# Recognizing the Exposed Tryptophan and Loop Arginine of CyaY: A Minibinder Case Study

A tryptophan lying open on a β-sheet is an unusual gift to a binder: a broad, flat, largely greasy surface that can also take part in hydrogen bonds. The target here, the iron-sulfur cluster assembly protein CyaY from *Pseudomonas panipatensis*, a bacterial relative of frataxin, presents one beside a loop arginine. The binder is a 70-residue helical minibinder.

Target sequence: MSTMSEARFHDLVDDLQRTVEDTFDDSDLDLDLENSGGVLTVRFANGSQLILSRQPALRQLWVAARSGGFHFDYDESGSLWVNDTTGEPLGALLSRATLEQAGEDVEFAGL

Starting binder sequence: SVNLLPAIKVMMIVFPAVKRERPKSAAEVRALYEEAVRRYGGGLLPEQRRFLESLFETFLEGFAERLRAQ

Predicted structure:
């Protein structure tokens, strides 16, 4: 059972989505960003997508990428979102996905 | 403007099904997708359905590339 409040969960997801948006805005990549209803959609030049959505009931961040779907829990001790199966940090997944889908090695600081 | 979460939830059923069933062709992946849409996609609005289809086709392209790299 999660001890995180729903309000804190949304604040944390808002923060990570802002970081992702800022990172892509600072890049030279040709892409479109849309954040609507708490869902961040990234569309790369080749038409592929990277989607960061949230499942509040589970306190999880869900990511859909060309390579598949991934579920992240927030690890309070490390202050990082980590894959609920592998422990991979969110930033590492986002970098892998961006390399695959846009051909650029992009670092997502703090994630 | 339309809420895309219902479409995303269908794909979040498809992804684990593909991992679990270990399909060996694009056709097998599509069959898993079609079953998920049949079971869970009945209430989707047209815009949600188009988004779901786009998300699936992107995934399928990546799956096909990974098959060729084996």
């Amino acid at each position: 059972m999660s001890t995180m409040s729903e309000a804190r969960f949304h604040d944390l997801v808002d923060d990570l989505q802002r970081t992702v948006e800022d990172t892509f805005d600072d890049s030279d990549l040709d892409l479109d960003l849309e954040n609507s209803g708490g869902v961040l959609t990234v569309r790369f030049a080749n038409g592929s997508q990277l989607i960061l959505s949230r499942q509040p009931a589970l306190r999880q961040l869900w990511v859909a990428a060309r390579s598949g779907g991934f579920h992240f829990d927030y690890d309070e001790s490390g202050s990082l979102w980590v894959n609920d199966t592998t422990g991979e940090p969110l930033g590492a997944l986002l970098s892998r996905a961006t390399l695959e889908q846009a051909g650029e090695d992009v670092e997502f600081a703090g994630l | 403007s339309v809420n895309l979460l219902p479409a995303i939830k269908v794909m979040m059923i498809v992804f684990p099904a593909v991992k679990r069933e270990r399909p060996k062709s694009a056709a097998e992946v599509r069959a898993l997708y079609e079953e998920a849409v049949r079971r869970y996609g009945g209430g989707l609005l047209p815009e949600q359905r188009r988004f779901l289809e786009s998300l699936f086709e992107t995934f399928l392209e990546g799956f096909a590339e990974r098959l060729r790299a084996q």

The tryptophan is the target's W62, and the arginine is its R66. In the starting model, helix 1 of the binder laid I8, M12 and F15 across the sheet, with M12 on W62 and F15 on A64, G68 and G69. Helix 3 supplied F51, S54, L55, T58 and F59, while its E61 and E65 formed salt bridges with R66.

Structures and outcomes alike are computed: a structure prediction model's interface score, not a laboratory assay, stands behind every verdict. Each variant was compared with the working design, which changed only when a variant was predicted to be better.

## 1. E to K at position 61

This substitution fell on helix 3 of the binder. All told, the E61K variant was predicted to bind the target more weakly, and the working design stayed as it was. E61 had lain against the target's R66 and formed a salt bridge with it. With K61 the model settled on no reliable placement, so no new contacts can be read. The likely reason is charge: lysine and arginine are both positive and would repel each other.

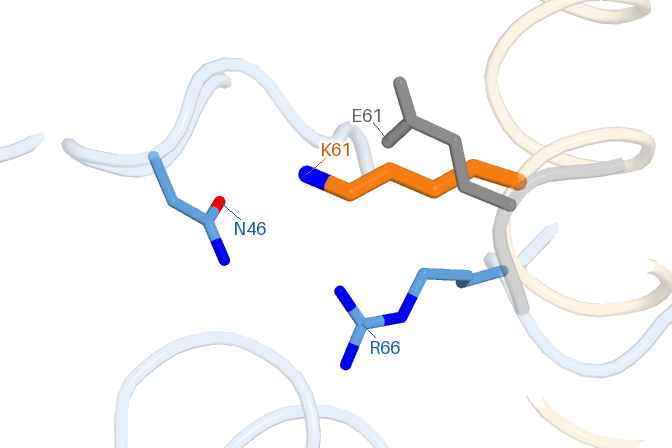
E to K at position 61 of the binder, with the old side chain in gray, the new one in orange, and the target's N46 and R66 in blue. Throughout, dashed lines are the polar contacts of just the one model drawn; the text counts only contacts that most of the models share.

## 2. F to I at position 15 and G to D at position 62

When F15I and G62D were introduced together into the working design, predicted binding weakened, and neither was kept. F15, on helix 1, had covered the target's A64, G68 and G69; G62, on helix 3, came only marginally near R66. The variant gave no dependable pose. Isoleucine lacks the flat ring that had covered this small-residue surface, which may have mattered, but the pair cannot be separated.

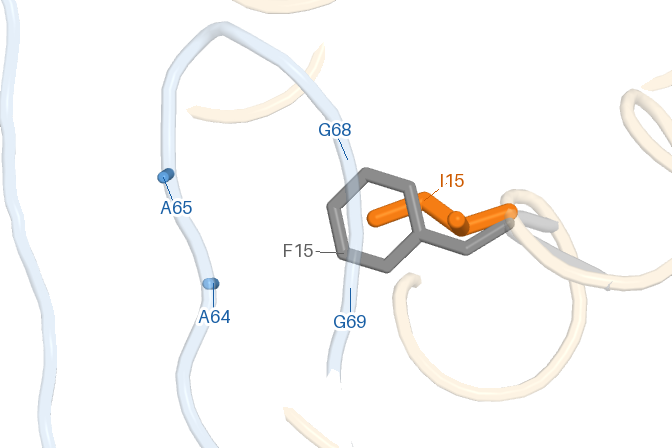
F to I at position 15, with the variant laid onto the earlier design's pose and the target's A64, A65, G68 and G69 shown.

## 3. T to D at position 58

The thing to know about T58D, a helix 3 substitution, is that it was predicted to strengthen the interaction with the target by a large margin. It was carried forward. T58 had rested on the target's S48 and R66. D58 kept the S48 contact and added a hydrogen bond to the backbone of Q49. Nearby, the binder's K9 gained contact with the target's W62, while I8 gave up S53. The probable advantage is polarity: a carboxylate suits an exposed backbone partner, in a neighborhood that also holds a positive arginine.

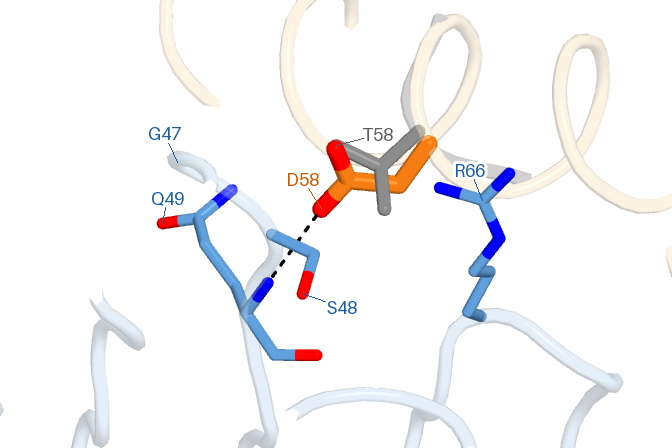
T to D at position 58, with the target's G47, S48, Q49 and R66.

## 4. G to W at position 62

G62W vs. the working design, now carrying D58: far weaker, by prediction. Glycine was retained. The new tryptophan on the binder's helix 3 did find partners, lying against the target's R66 and S67 and hydrogen bonding to E100. Elsewhere, though, helix 1 was rearranged. I8 lost V39, and F15 lost A64 and G69, while M11 gained A64 and G68 and M12 gained V63. The bulk of the side chain probably disturbed packing that was worth more than its own contacts.

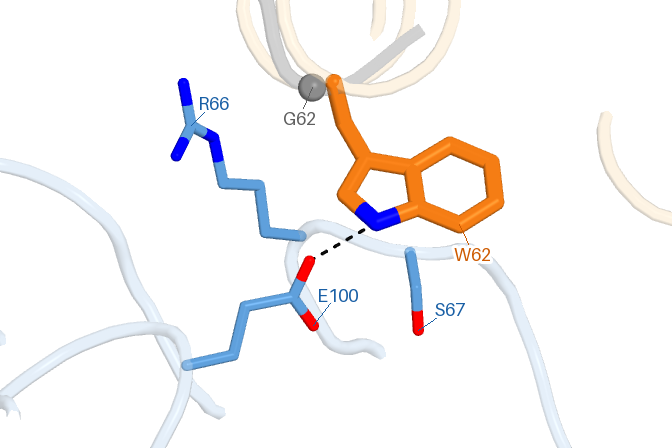
G to W at position 62 of the binder, with the target's R66, S67 and E100.

## 5. M to Q at position 12 and E to D at position 61

All told, the variant combining M12Q and E61D was predicted to bind the target more strongly, and both substitutions were carried forward. On helix 1, M12 had touched the target's W62, G69 and H71; Q12 kept only W62. On helix 3, D61 preserved the salt bridge with R66. Around them, I8, M11 and F15 all gained contact with W62, while I8 lost I51, K9 lost W62 and L55 lost Q49. The fuller hydrophobic cover over the tryptophan may explain the gain, but the credit cannot be divided between the two.

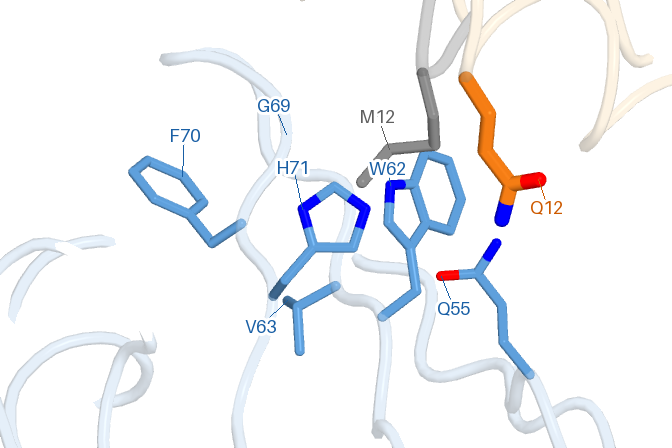
M to Q at position 12, with the target's Q55, W62, V63, G69, F70 and H71.

## 6. F to I at position 15 and F to L at position 59

When F15I and F59L were introduced into the working design, predicted binding was greatly weakened, and both phenylalanines stayed. F15 had covered the target's W62, A64, G68 and G69 from helix 1, and F59 had covered S67 and G68 from helix 3. The model found no trustworthy pose for the variant. Both changes removed an aromatic ring from the same stretch of surface, a plausible cause, though their shares remain unknown.

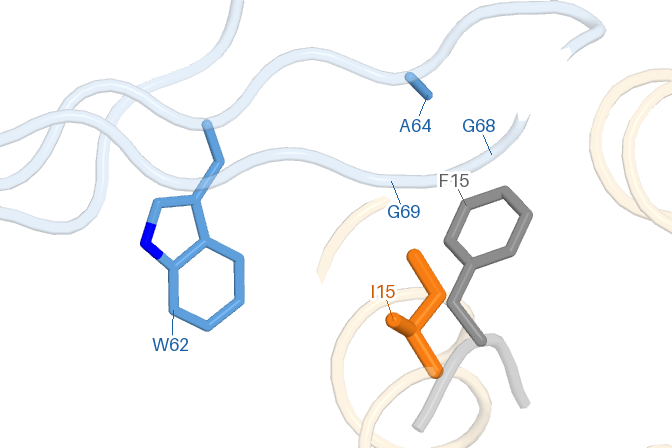
F to I at position 15, with the target's W62, A64, G68 and G69.

## 7. S to D at position 1 and L to W at position 5

The thing to know about S1D with L5W is that the pair was predicted to weaken the interaction with the target severely. Neither was adopted. S1 had hydrogen bonded to the target's S36, whereas D1 merely came near it. L5 had grazed V39 and S53; W5 lay on Q55 instead. On helix 3, L55 lost I51, and the salt bridge to R66 passed from D61 to D58. The large indole may have shifted the helices, but the pairing leaves that unproven.

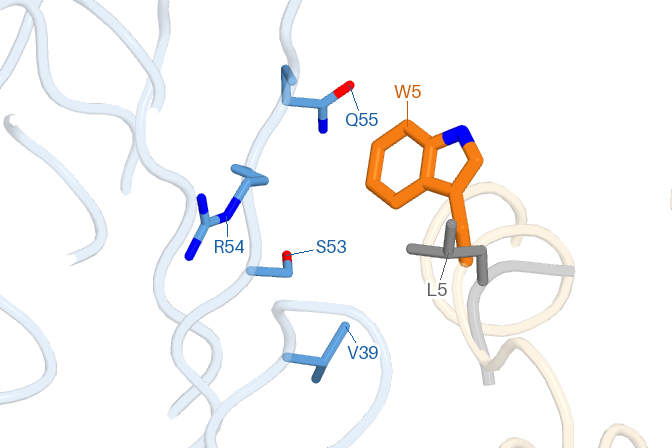
L to W at position 5, with the target's V39, S53, R54 and Q55.

## 8. L to F at position 5 and Q to R at position 12

L5F with Q12R vs. the working design: weaker, by prediction, so L5 and Q12 remained. Both new side chains, on helix 1, made more contact than the old ones. F5 lay on the target's V39 and R54, and R12 kept W62 while adding Q55. The contacts therefore do not explain the loss, and a larger contact list was evidently no guarantee of a better prediction.

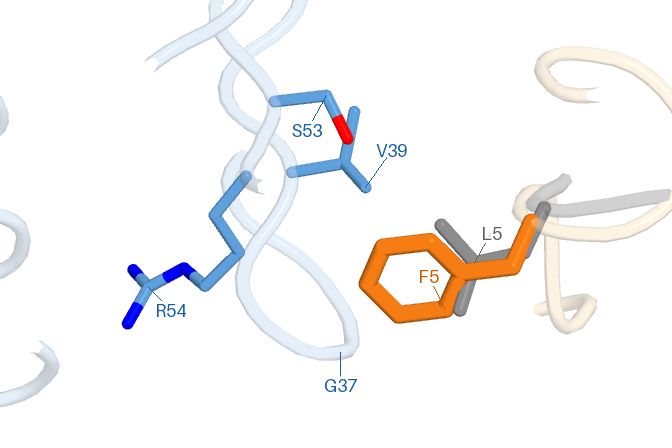
L to F at position 5, with the target's G37, V39, S53 and R54.

## 9. L to Y at position 5

All told, the L5Y variant was predicted to bind the target about as well as the working design, which was left unchanged. L5 had only skirted the target's V39 and S53. Y5 packed properly on V39 and hydrogen bonded to the backbone of G37. That these additions brought no clear gain suggests that this position contributes little, although the contacts alone do not say why.

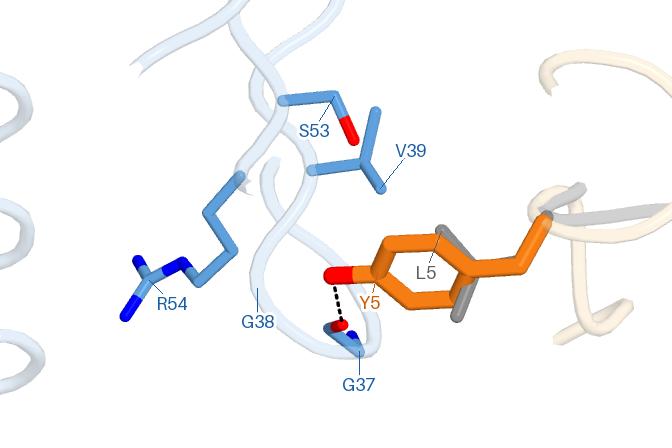
L to Y at position 5, with the target's G37, G38, V39, S53 and R54.

## 10. D to E at position 58 and G to L at position 62

When D58E and G62L were introduced into the working design, predicted binding was greatly weakened; D58 and G62 stayed. D58 had rested on the target's S48 and hydrogen bonded to the backbone of Q49, while G62 sat at the margin of R66. No pose was reliable enough to show what replaced these contacts. Glutamate keeps the charge but is longer, and leucine adds bulk where there was none, so size is the likelier problem at either site.

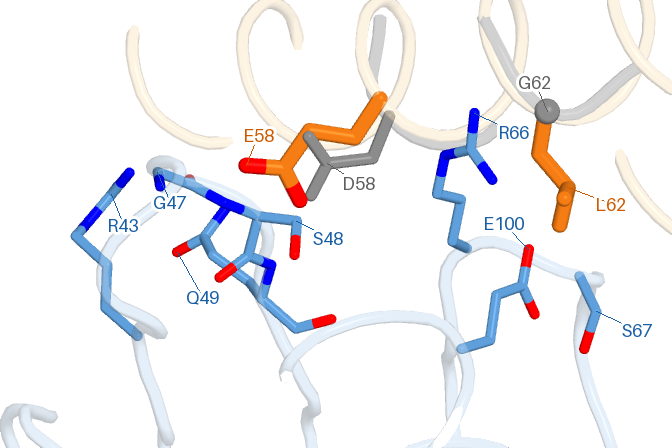
D to E at position 58 and G to L at position 62, laid onto the earlier design's pose, with the target's R43, G47, S48, Q49, R66, S67 and E100.

## 11. E to I at position 65

The thing to know about E65I, on helix 3, is that it was predicted to weaken the interaction with the target severely. Glutamate was kept. E65 had formed a salt bridge with the target's R66, despite lying near the like-charged E100. I65 only brushed R66, the D61 salt bridge disappeared as well, and M11 lost W62. An uncharged side chain cannot pair with arginine, and relief from E100 evidently did not compensate.

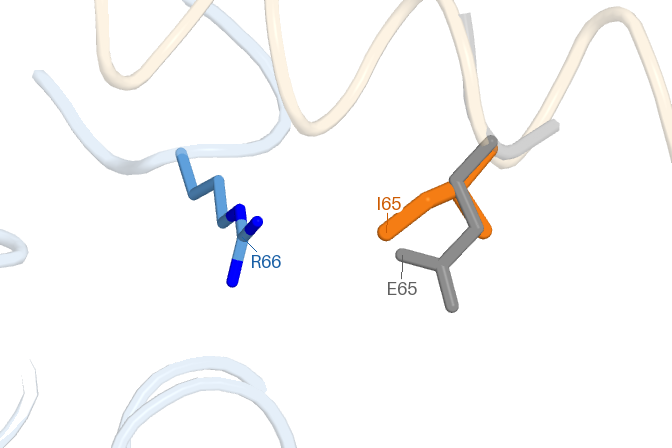
E to I at position 65, with the target's R66.

## 12. Q to L at position 12 and D to W at position 61

Q12L with D61W vs. the working design: far weaker, by prediction, and neither was retained. L12 still lay on the target's W62. W61 covered R66 but gave up the salt bridge, which D58 took over. I8 regained I51, yet I8, M11 and F15 all lost W62. Thinner cover over that tryptophan is a reasonable explanation, though which substitution caused it is unclear.

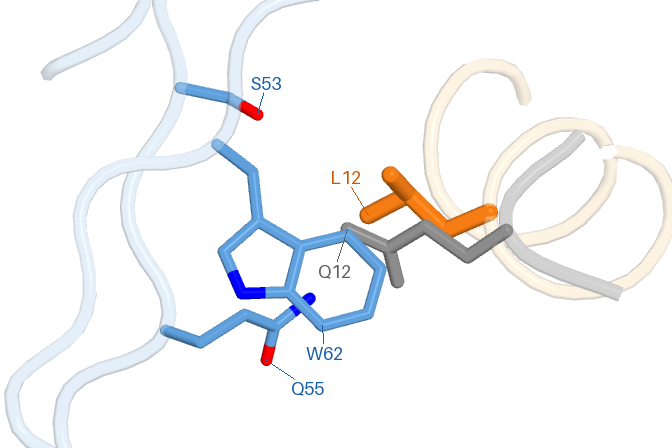
Q to L at position 12, with the target's S53, Q55 and W62.

## 13. L to T at position 4 and S to T at position 54

All told, the L4T and S54T variant was predicted to bind the target more weakly, so both original residues stayed. L4 had lain at the edge of the target's T41, and T4 was equally peripheral to V39. S54 had hydrogen bonded to Q49; T54 only approached Q49 and R43. Q12 gained Q55. Threonine keeps the hydroxyl, so its extra methyl group may have spoiled the fit, if position 54 was indeed responsible.

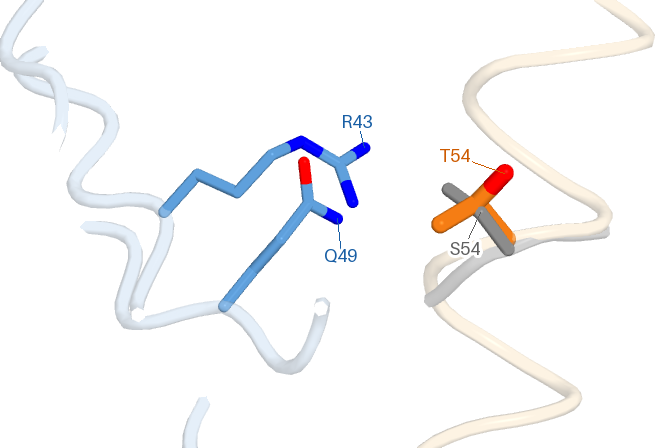
S to T at position 54, with the target's R43 and Q49.

## 14. E to R at position 34

When E34R was introduced into the working design, predicted binding was greatly weakened, and E34 stayed. This residue, on helix 2, had no lasting contact with the target before or after. Even so, I8, M11 and F15 all lost the target's W62, while Q12 gained a hydrogen bond to H71. Reversing a charge may have disturbed the binder's own packing, but the contacts do not show how.

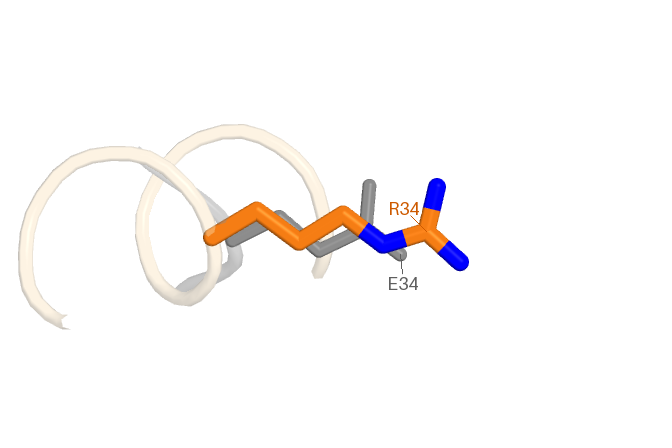
E to R at position 34, where no target residue lies close enough to be drawn.

## 15. F to V at position 15 and E to V at position 65

The thing to know about F15V with E65V is that the pair was predicted to weaken the interaction with the target severely. Both were dropped. The binder adopted a different pose, in which V15 touched the target's Q55, L58 and W62 and V65 touched nothing steadily. F15's cover over A64, G68 and G69 was gone, as was E65's salt bridge with R66. Losing a ring and a charge together could explain the shift, without showing which mattered more.

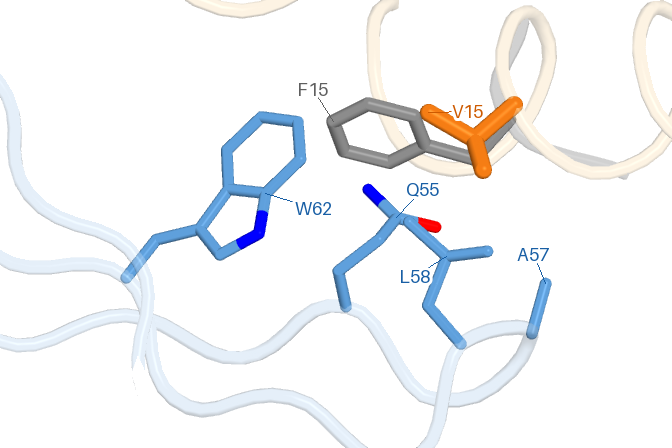
F to V at position 15, with the old binder laid onto the new pose and the target's Q55, A57, L58 and W62 shown.

## 16. L to W at position 5 and L to N at position 55

L5W with L55N vs. the working design: far weaker, by prediction, and both leucines remained. L55, on helix 3, had packed on the target's I51 and A64, while L5 had little contact. The model offered no dependable pose. Asparagine is polar and poorly suited to a greasy patch, a likely factor, but W5 had also been part of an earlier losing pair.

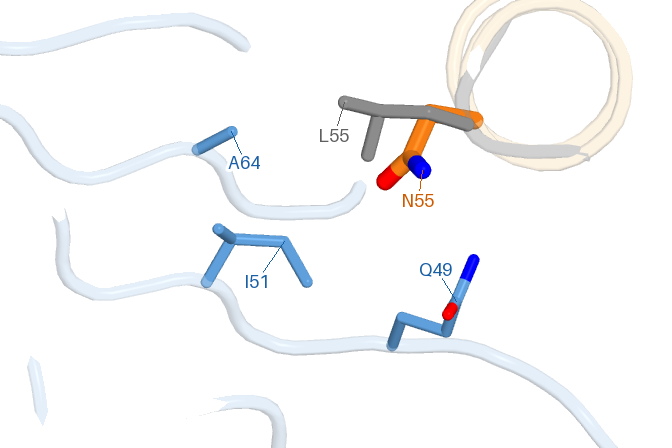
L to N at position 55, laid onto the earlier design's pose, with the target's Q49, I51 and A64.

## 17. Q to D at position 12 and F to L at position 59

All told, the Q12D and F59L variant was predicted to bind the target far more weakly, and neither was kept. D12 stayed on the target's W62 and gained hydrogen bonds to W62 and H71. L59, however, lost S67 and G68 and only neared R66, while L55 lost A64. The missing ring at position 59 may have outweighed the new polar contacts, though the two effects were never separated.

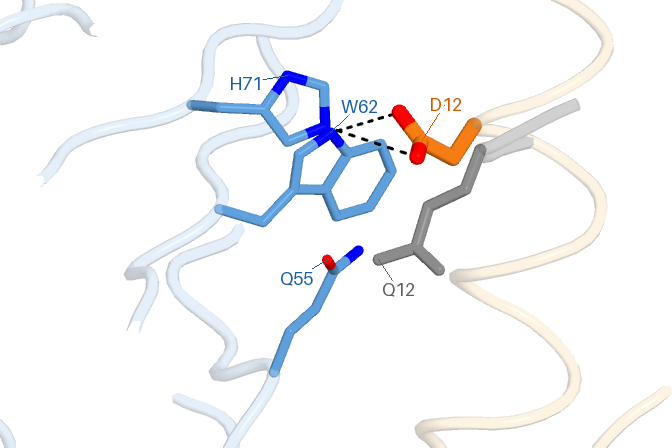
Q to D at position 12, with the target's Q55, W62 and H71.

## 18. D to Y at position 58

When D58Y was introduced into the working design, predicted binding was greatly weakened, so aspartate stayed. D58 had rested on the target's S48 and hydrogen bonded to the backbone of Q49. With Y58, no pose was trustworthy. Tyrosine is much larger and carries no negative charge, and either difference could account for the loss.

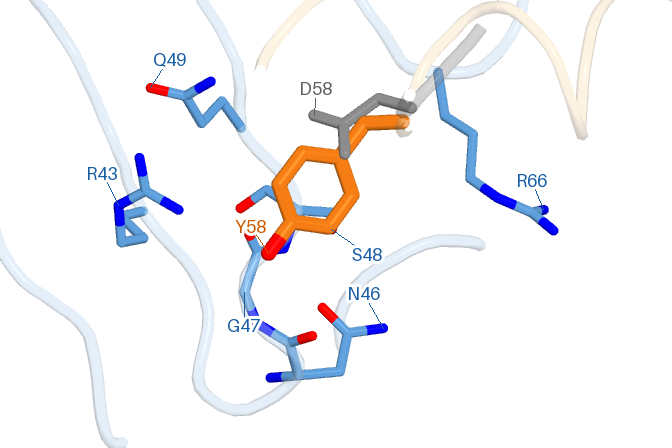
D to Y at position 58, laid onto the earlier design's pose, with the target's R43, N46, G47, S48, Q49 and R66.

## The resulting design

The best design overall was the starting binder with M12Q, T58D and E61D, predicted to bind far more strongly than the start.

Final binder sequence: SVNLLPAIKVMQIVFPAVKRERPKSAAEVRALYEEAVRRYGGGLLPEQRRFLESLFEDFLDGFAERLRAQ

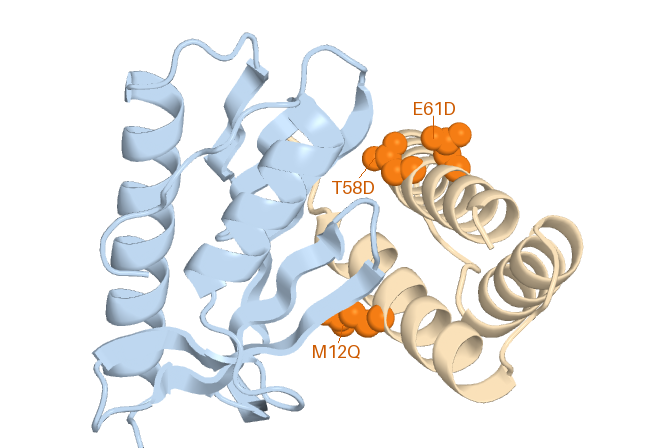
The whole final complex, with the target in pale blue, the binder in pale orange, and the side chains that differ from the start as orange spheres.

## What this target wants from a binder

The predictions favor a hydrophobic helix 1 over the target's W62, with I8, M11 and F15 gathered there and Q12 alongside. Replacements for Q12 appeared only in losing pairs, so its own value is uncertain. Phenylalanine is favored at positions 15 and 59, near the small residues A64 and S67 to G69. Smaller aliphatic side chains failed there every time, though always in company. L55 likewise seems to suit the greasy patch of I51 and A64.

The clearest single lesson is aspartate at 58, beside S48 and the backbone of Q49: T58D helped greatly and D58Y hurt greatly. Around R66 the predictions favor acids. Lysine at 61 and isoleucine at 65 each lost on their own, while aspartate at 61 was accepted alongside M12Q.

Bulk at position 62 is best avoided: tryptophan failed alone, and leucine failed in a pair. Position 5 offers little, since even tyrosine's added contacts changed nothing. Finally, residues away from the interface deserve caution, as E34R showed, and new contacts are worth having only if the existing ones survive.